Antibody Fv mutations against toxin HigB-2

The target was toxin HigB-2 from Omnitrophica bacterium RIFCSPHIGHO2_02_FULL_51_18: MQFIETTVFTKLICELLSEKEYWGLQTALAGNPKAGDLIPGGRGLRKIRWRSGKKGKGKSGGIRVIYYCFSTERLYMIYAYEKSKQGDLTKHQLKVLSAYVVKGVL

The starting Fv, numbered sequentially along each chain (H: heavy, L: light; target residues take no prefix), was: VH: QVQLQQSGPGLVKPSGTLSLTCAVSGASISGSYIWSWVRQSPGRGLEWIGGIYRRGSTNYSPSLKSRVTMSVDQPKNQFSLHLTSVTAADTAVYYCARMEVSRSYWGQGTLVTVSS VL: DIQLTQSPSSLSVSVGDRVTITCRASQAIGNNLAWYQQKPGKAPKLLLYAAWARKSGVPSRFSGSGSGTDFTLTISSLQPEDFATYYCQHHYDGLFFGGGTKVEIK

Computed backbone of the complex, before any changes:
Amino acid sequence: MQFIETTVFTKLICELLSEKEYWGLQTALAGNPKAGDLIPGGRGLRKIRWRSGKKGKGKSGGIRVIYYCFSTERLYMIYAYEKSKQGDLTKHQLKVLSAYVVKGVL
Amino acid sequence: QVQLQQSGPGLVKPSGTLSLTCAVSGASISGSYIWSWVRQSPGRGLEWIGGIYRRGSTNYSPSLKSRVTMSVDQPKNQFSLHLTSVTAADTAVYYCARMEVSRSYWGQGTLVTVSS
Amino acid sequence: DIQLTQSPSSLSVSVGDRVTITCRASQAIGNNLAWYQQKPGKAPKLLLYAAWARKSGVPSRFSGSGSGTDFTLTISSLQPEDFATYYCQHHYDGLFFGGGTKVEIK
């Protein structure tokens, strides 16, 4: 199983998750690559919820991770955000992130 | 293909410093994995010494933390182990490794003997 | 610190035997457990990750199970190349190994 990160994902995940928490996320996806929900209109993009201890406040400190399951052996980690700062992706964000998948440039 | 090549002296005097270097080829040393050192002696099996995460933060085994430092030389694509105040109990085969959730890459191992 | 206790410490078995090795964690670690195989004079080799997921190229006779604190590695029909020492490793906090289980020819 490979986890291929976009440059923007690498920056975001280092800010949002501890290393233990990110390894936990990778372990969960390794056990079930399709655990995240398909995003309507996302052209195969998936969204998975994950807990972040960096906020330290209850269960509302969750994040959302956007990824693409290319195969059971290869996942593309595309974007991440705090639920408290953003409810869903905007239409523009979804268009931009979906373009990474369509191009196969990842 | 990722390859890890170890170097460093195999004999260290008591109270001295054990120093080993791991040269990485086939990949850049930065990433979402941990660059680790592991040792093995007949009485203890495999012992994780510690590692370096991608932004340079370190995590050291509590039993060795006071004597261990690890570093990255990014221009040379290498990472290193320094273990101070060694005794005969530190005699072991030392491995460097790149560890990921679903993959690991290992150096060949270096026998380091602590003897006067 | 999370400690891993493997049992047994050694096994004397024949080709074709079913082998079961256990690993117990001192606290719950979810599925954050890997299994390694090591032959004399060689570096350890990853077999299983996420408690049960086989690394690419690992034969199907190797299987893993468990979650939380109790984990097993099973070799369904031991082959001559399977005589080795087996280690569990957690990656919940640090990357610590169990004590090992030596599997020897009877």

All structures and outcomes here were predicted by computation, and none was measured.

Round 1. With H:Y53S and L:N32W, the modelled interaction got far weaker. H:Tyr53 in CDR-H2 had rested against Glu19, and L:Asn32 in CDR-L1 had hydrogen-bonded to Thr27. The variant had no reliable pose, but losing a ring at one site or crowding a polar contact at the other could have been responsible.

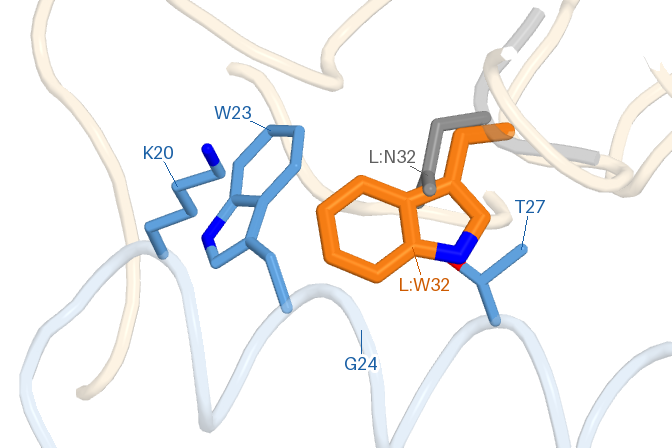
L:N32W with target Lys20, Trp23, Gly24 and Thr27; close-ups show old side chains in gray, new ones in orange and target residues in blue. The close-ups each come from a single predicted structure, whose polar contacts are dashed; the description keeps to bonds found in a majority of the models.

Round 2. L:Y49W and L:A50Y came out far behind in the prediction. Framework position L:49 traded Met1 for Gly31 while keeping Ala30, and L:Tyr50 lay against Thr27 and Gly31, where alanine had only grazed Thr27. L:His91 gained a hydrogen bond to Trp23, but H:Ser102 lost its packing on Met1 and L:Trp52 left Gly31. The larger rings may have displaced existing contacts.

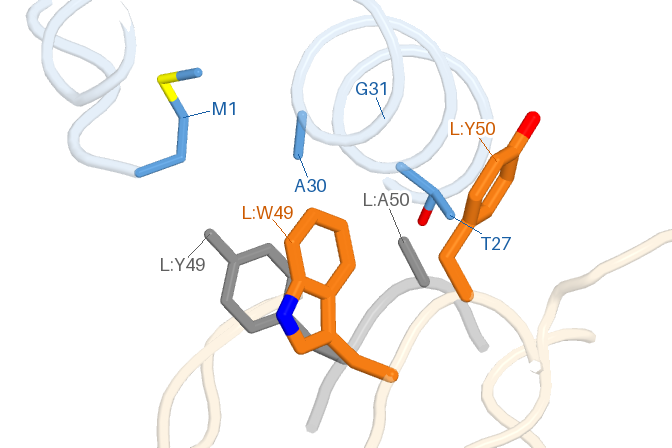
L:Y49W and L:A50Y with target Met1, Thr27, Ala30 and Gly31.

Round 3. H:S32G and H:R54H were expected to reduce affinity. Both original residues had engaged Glu5, H:Ser32 through a hydrogen bond and H:Arg54 through a salt bridge. Glycine made no lasting contact, and the shorter, mostly neutral histidine touched Thr10 instead of Glu5 and Cys14. Leaving the acid without these partners probably outweighed a new contact between H:Arg103 and Gln2.

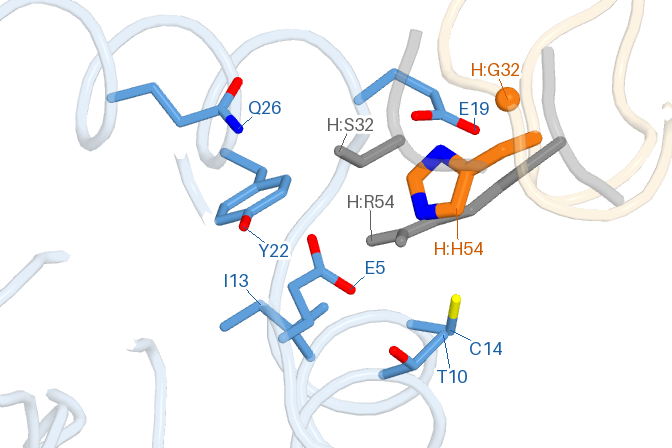
H:R54H and H:S32G with target Glu5, Thr10, Ile13, Cys14, Glu19, Tyr22 and Gln26.

Round 4. The pair L:Y49W and L:Y92R was inferior by the score. L:Arg92 replaced a CDR-L3 tyrosine lying against Lys20, bringing like charges together, a plausible penalty. The pose shifted: L:Trp49 covered Thr27, Ala30 and Gly31 but not Met1, and H:Arg54 gained a salt bridge to Glu19. Again, H:Ser102 and L:Trp52 lost their packing.

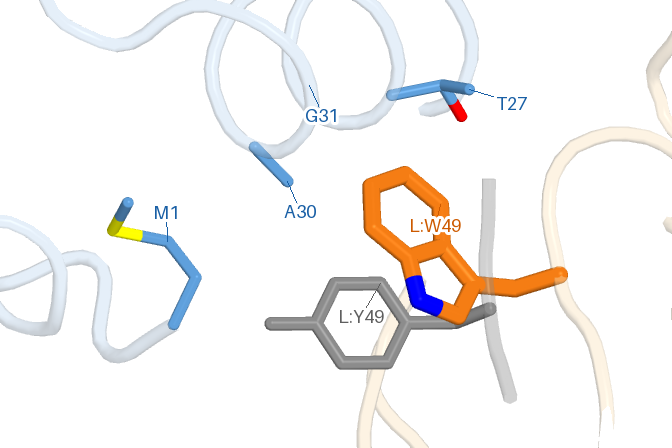
L:Y49W with target Met1, Thr27, Ala30 and Gly31.

Round 5. With H:R55F and L:A53V, the modelled interaction got stronger. H:Phe55 lay against Cys14 as arginine had, offering that nonpolar side chain an uncharged ring. L:Val53 brushed Ala30 and Gly31, where alanine had made no lasting contact. Either change may have helped, although H:Ser32 lost its bond to Glu5 and H:Arg54 left Cys14. This became the working design.

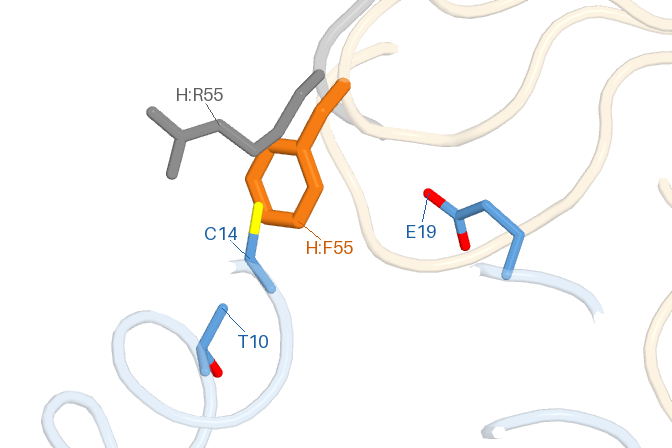
H:R55F with target Thr10, Cys14 and Glu19.

Round 6. H:F55M, L:N31S and L:H91K were expected to hurt considerably. H:Met55 kept the Cys14 contact, but L:Ser31 lost asparagine's hydrogen bond to the Thr27 backbone. L:Lys91 retained only Trp23 where histidine had also touched Thr27, and L:Ala50 left Ala30. A looser light-chain hold on this helix seemed a likely cause.

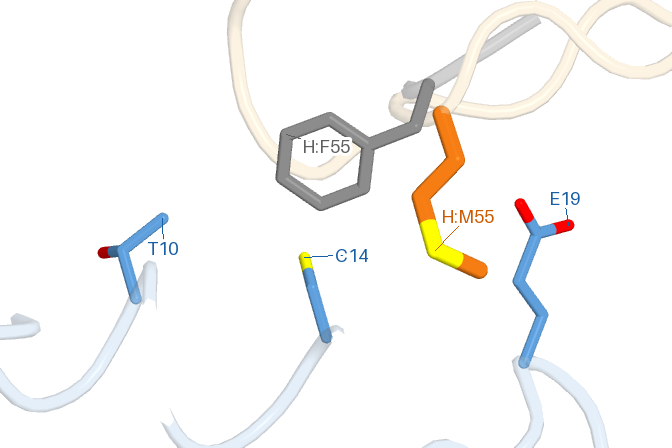
H:F55M with target Thr10, Cys14 and Glu19.

Round 7. The combination of H:R54N, H:V101Y and L:N32Q fell far behind in the prediction. No dependable pose emerged. Asparagine lacked the charge for the Glu5 salt bridge, and glutamine lengthened a side chain already hydrogen-bonded to Thr27. Tyrosine may also have been too large for the place H:Val101 of CDR-H3 had filled among Trp23, Gln26 and Thr27.

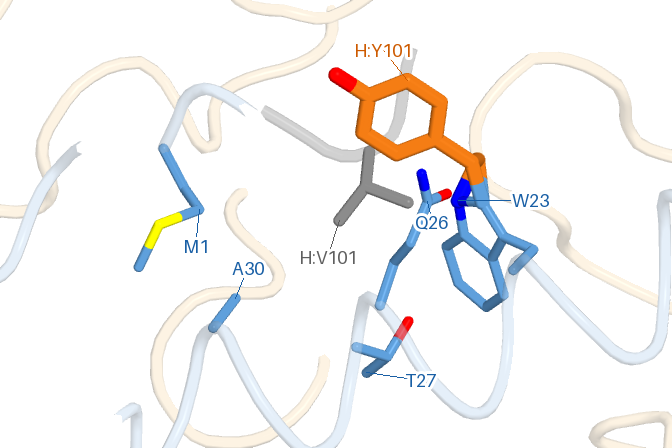
H:V101Y with target Met1, Trp23, Gln26, Thr27 and Ala30.

Round 8. L:Y49I and L:A50H were expected to reduce affinity sharply. In the working design, L:Tyr49 had hydrogen-bonded to the Met1 backbone and touched Met1 and Ala30, with L:Ala50 also against Ala30. Isoleucine had no hydroxyl and histidine needed more room, though the variant's pose was too uncertain to confirm either explanation.

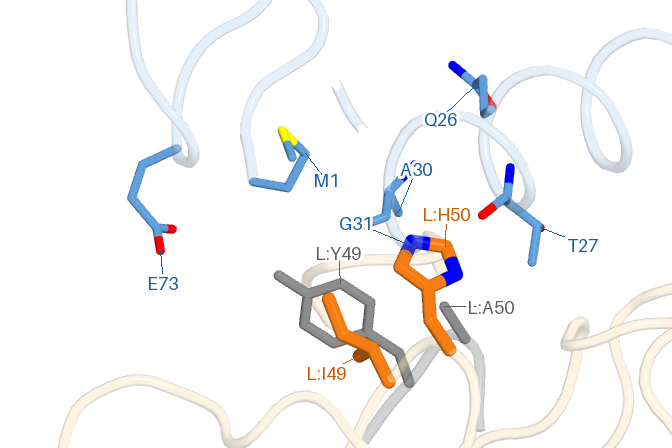
L:A50H and L:Y49I, overlaid on the earlier design's pose, with target Met1, Gln26, Thr27, Ala30, Gly31 and Glu73.

Round 9. After H:S57G, H:V101I and L:V53I, the modelled interaction was much weaker. H:Gly57 gave up a marginal contact with Glu19. H:Ile101 reached Phe3 but left Thr27, while L:Ile53 settled against Ala30 and both L:Ala50 and L:Trp52 lost their packing. Even an added methyl group may have been too much at these close-fitting sites.

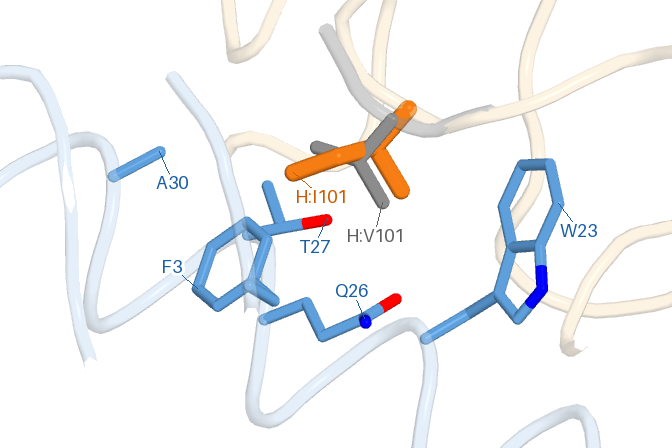
H:V101I with target Phe3, Trp23, Gln26, Thr27 and Ala30.

Round 10. A variant with H:R103I, L:N31H and L:Y92F was far inferior by the score. H:Arg103 had only skimmed Gln2, L:Asn31 had bonded to the Thr27 backbone, and L:Tyr92 had lain against Lys20. Losing the backbone bond was a possible cause, but without a trustworthy pose the contacts could not settle it.

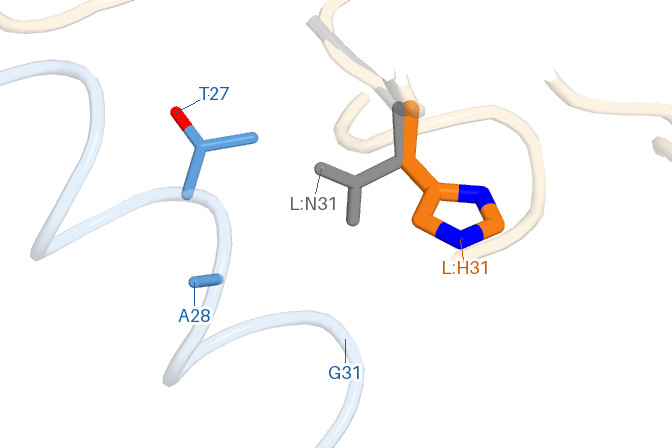
L:N31H, overlaid on the earlier design's pose, with target Thr27, Ala28 and Gly31.

Round 11. H:S102N, L:Y49M and L:H91A came out behind in the prediction. H:Asn102 preserved serine's packing and backbone hydrogen bond at Met1. L:Met49, however, kept none of tyrosine's contacts with Met1 and Ala30, and L:Ala91 held Trp23 but lost Thr27. The removal of the light-chain rings was therefore the likelier cost.

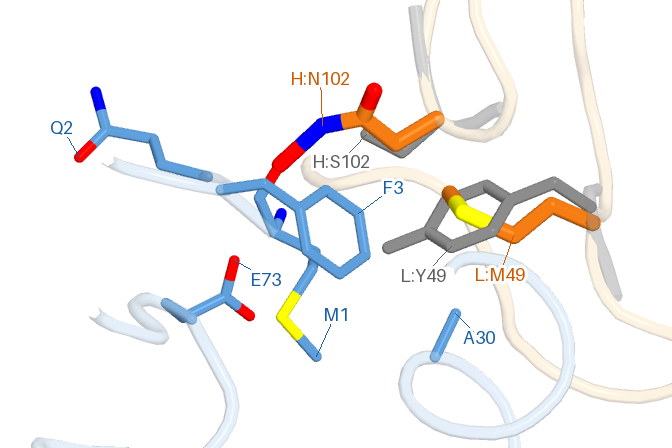
H:S102N and L:Y49M with target Met1, Gln2, Phe3, Ala30 and Glu73.

Round 12. H:R54D, H:S57N and H:M99V were expected to hurt badly. H:Ser57 and H:Met99 had made only glancing contacts, with Glu19 and Trp23 respectively, whereas H:Arg54 had paired with Glu5. An aspartate there would probably repel the glutamate, although the complex could not be modelled with confidence.

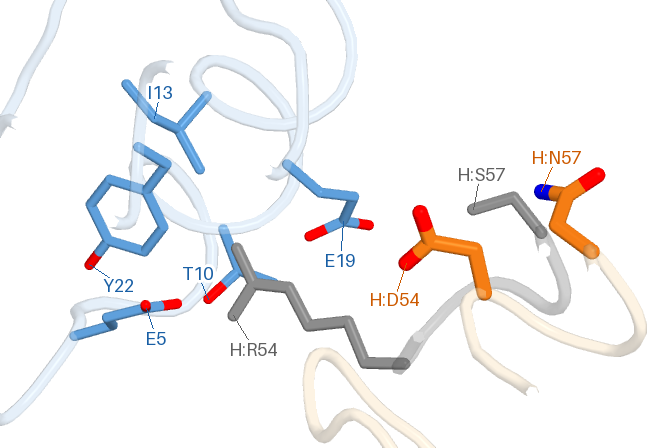
H:R54D and H:S57N, overlaid on the earlier design's pose, with target Glu5, Thr10, Ile13, Glu19 and Tyr22.

Round 13. The modelled interaction weakened with H:M99Q, H:S102L and L:N31I. H:Gln99 grazed Trp23 as methionine had. H:Leu102 spread across Met1, Gln2 and Phe3, and L:Ile31 lay against Thr27, but neither could keep its predecessor's hydrogen bond to the target backbone. The added packing apparently did not compensate, even with H:Arg103 now bonding to the Met1 backbone.

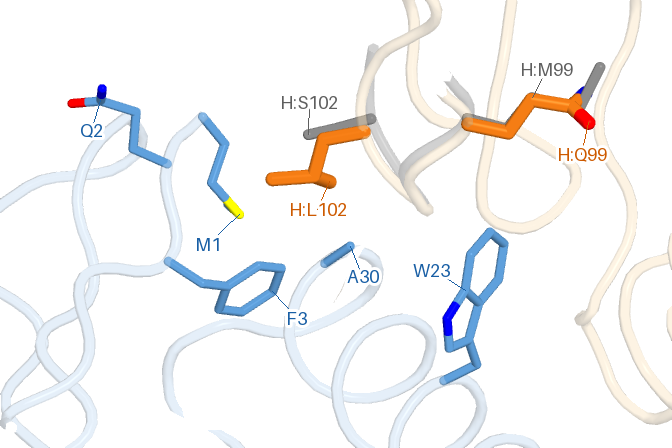
H:S102L and H:M99Q with target Met1, Gln2, Phe3, Trp23 and Ala30.

Round 14. H:N59D, H:M99F and H:R103N were expected to enhance affinity. H:Asp59 in CDR-H2 formed a salt bridge with Lys20, where asparagine had made no lasting contact. H:Phe99 still only grazed Trp23, H:Asn103 lost a faint contact with Gln2, and L:Tyr92 eased away from Lys20. The charge pair was the likeliest contributor, though it was not tested alone. All three mutations joined the working design.

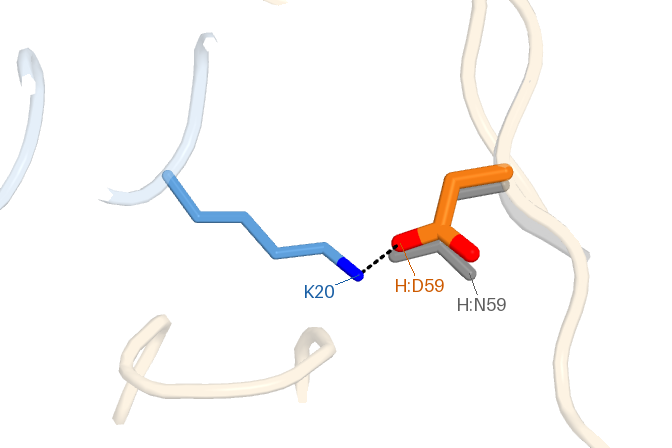
H:N59D with target Lys20.

Round 15. H:I34V and H:D59E came out about level in the prediction. H:Val34 in CDR-H1 met Trp23 as isoleucine had, and H:Glu59 kept the Lys20 salt bridge. Both sites appeared to tolerate a small change in length that preserved their chemistry. The working design was unchanged.

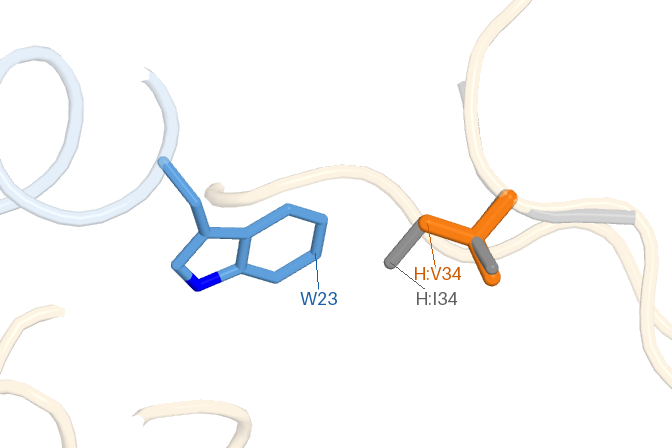
H:I34V with target Trp23.

Round 16. With L:Y49W, L:V53I and L:Y92S, the design was markedly inferior by the score. The mutated positions kept their contacts, L:49 with Ala30, L:53 faintly with Ala30 and Gly31, and L:92 faintly with Lys20. The losses lay nearby: L:Asn31 and L:Ala50 stopped packing against Thr27 and Ala30, and L:Trp52 lost its hydrogen bond to the Gly31 backbone. Added bulk may have nudged these neighbours away.

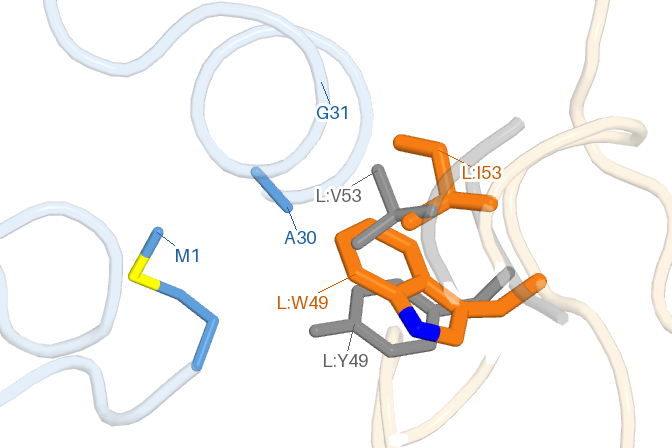
L:Y49W and L:V53I with target Met1, Ala30 and Gly31.

Round 17. H:Y53W, H:S57N and L:N31H were expected to hurt. H:Trp53 added Trp23 to its Glu19 contact, and H:Asn57 stayed marginal. L:His31 only brushed Thr27 and Ala28, giving up the Thr27 backbone bond, while L:Trp52 lost its bond to Gly31. These losses seemed to outweigh new contacts from L:Asn32, L:His91 and L:Leu95.

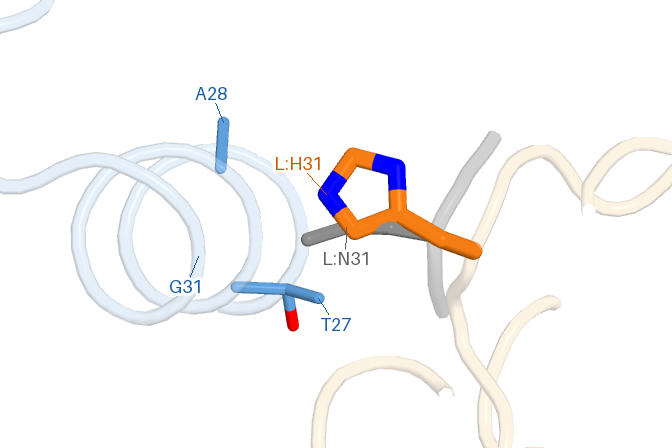
L:N31H with target Thr27, Ala28 and Gly31.

Round 18. With H:R54Y, H:D59L and L:D93I, the modelled interaction got far weaker. The mutations removed the charges that had paired with Glu5 and Lys20, along with a CDR-L3 aspartate at the fringe of Lys20. No credible pose was found, consistent with a need for those salt bridges.

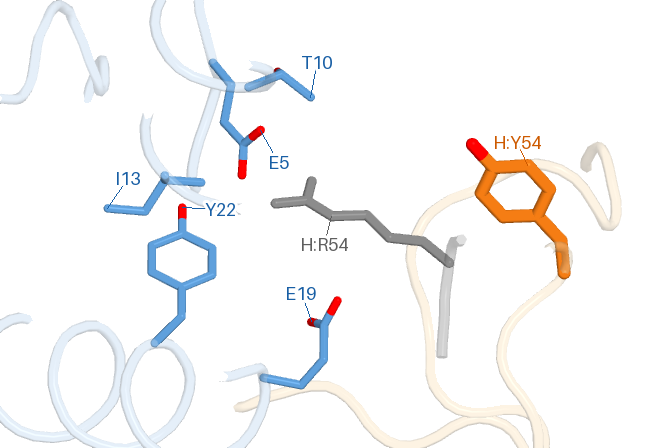
H:R54Y, overlaid on the earlier design's pose, with target Glu5, Thr10, Ile13, Glu19 and Tyr22.

The best design overall came from round 14 and carried H:R55F, H:N59D, H:M99F, H:R103N and L:A53V. It had a confidently modelled interface and came out far ahead of the start in the prediction.

Its sequence was: VH: QVQLQQSGPGLVKPSGTLSLTCAVSGASISGSYIWSWVRQSPGRGLEWIGGIYRFGSTDYSPSLKSRVTMSVDQPKNQFSLHLTSVTAADTAVYYCARFEVSNSYWGQGTLVTVSS VL: DIQLTQSPSSLSVSVGDRVTITCRASQAIGNNLAWYQQKPGKAPKLLLYAAWVRKSGVPSRFSGSGSGTDFTLTISSLQPEDFATYYCQHHYDGLFFGGGTKVEIK

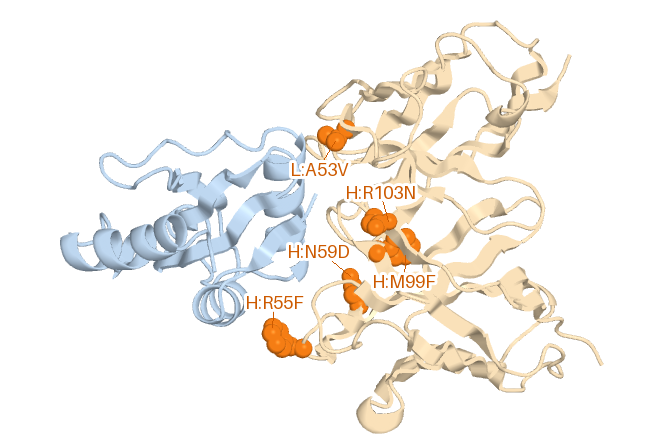
The final complex, with the target in pale blue, the binder in pale orange and side chains that differ from the start as orange spheres.

Since no mutation was tested alone, the preferences of this target remained inferences. The predictions favored complementary charges, with arginine at H:54 for Glu5 and an acid at H:59 for Lys20. They also favored phenylalanine at H:55 against Thr10 and Cys14, and tyrosine at H:53 against Glu19. Around Trp23, they favored compact branched side chains, isoleucine or valine at H:34 and valine at H:101, together with L:His91.

Elsewhere, the predictions favored hydrogen bonds to the target backbone, from H:Ser102 to Met1, L:Asn31 to Thr27 and L:Trp52 to Gly31. Near Ala30, the preferred set was L:Tyr49, a small L:Ala50 and L:Val53. They disfavored extra bulk there or at H:101, any tested replacement of H:Arg54 or L:Tyr49, a positive charge beside Lys20, and trading backbone hydrogen bonds for nonpolar packing.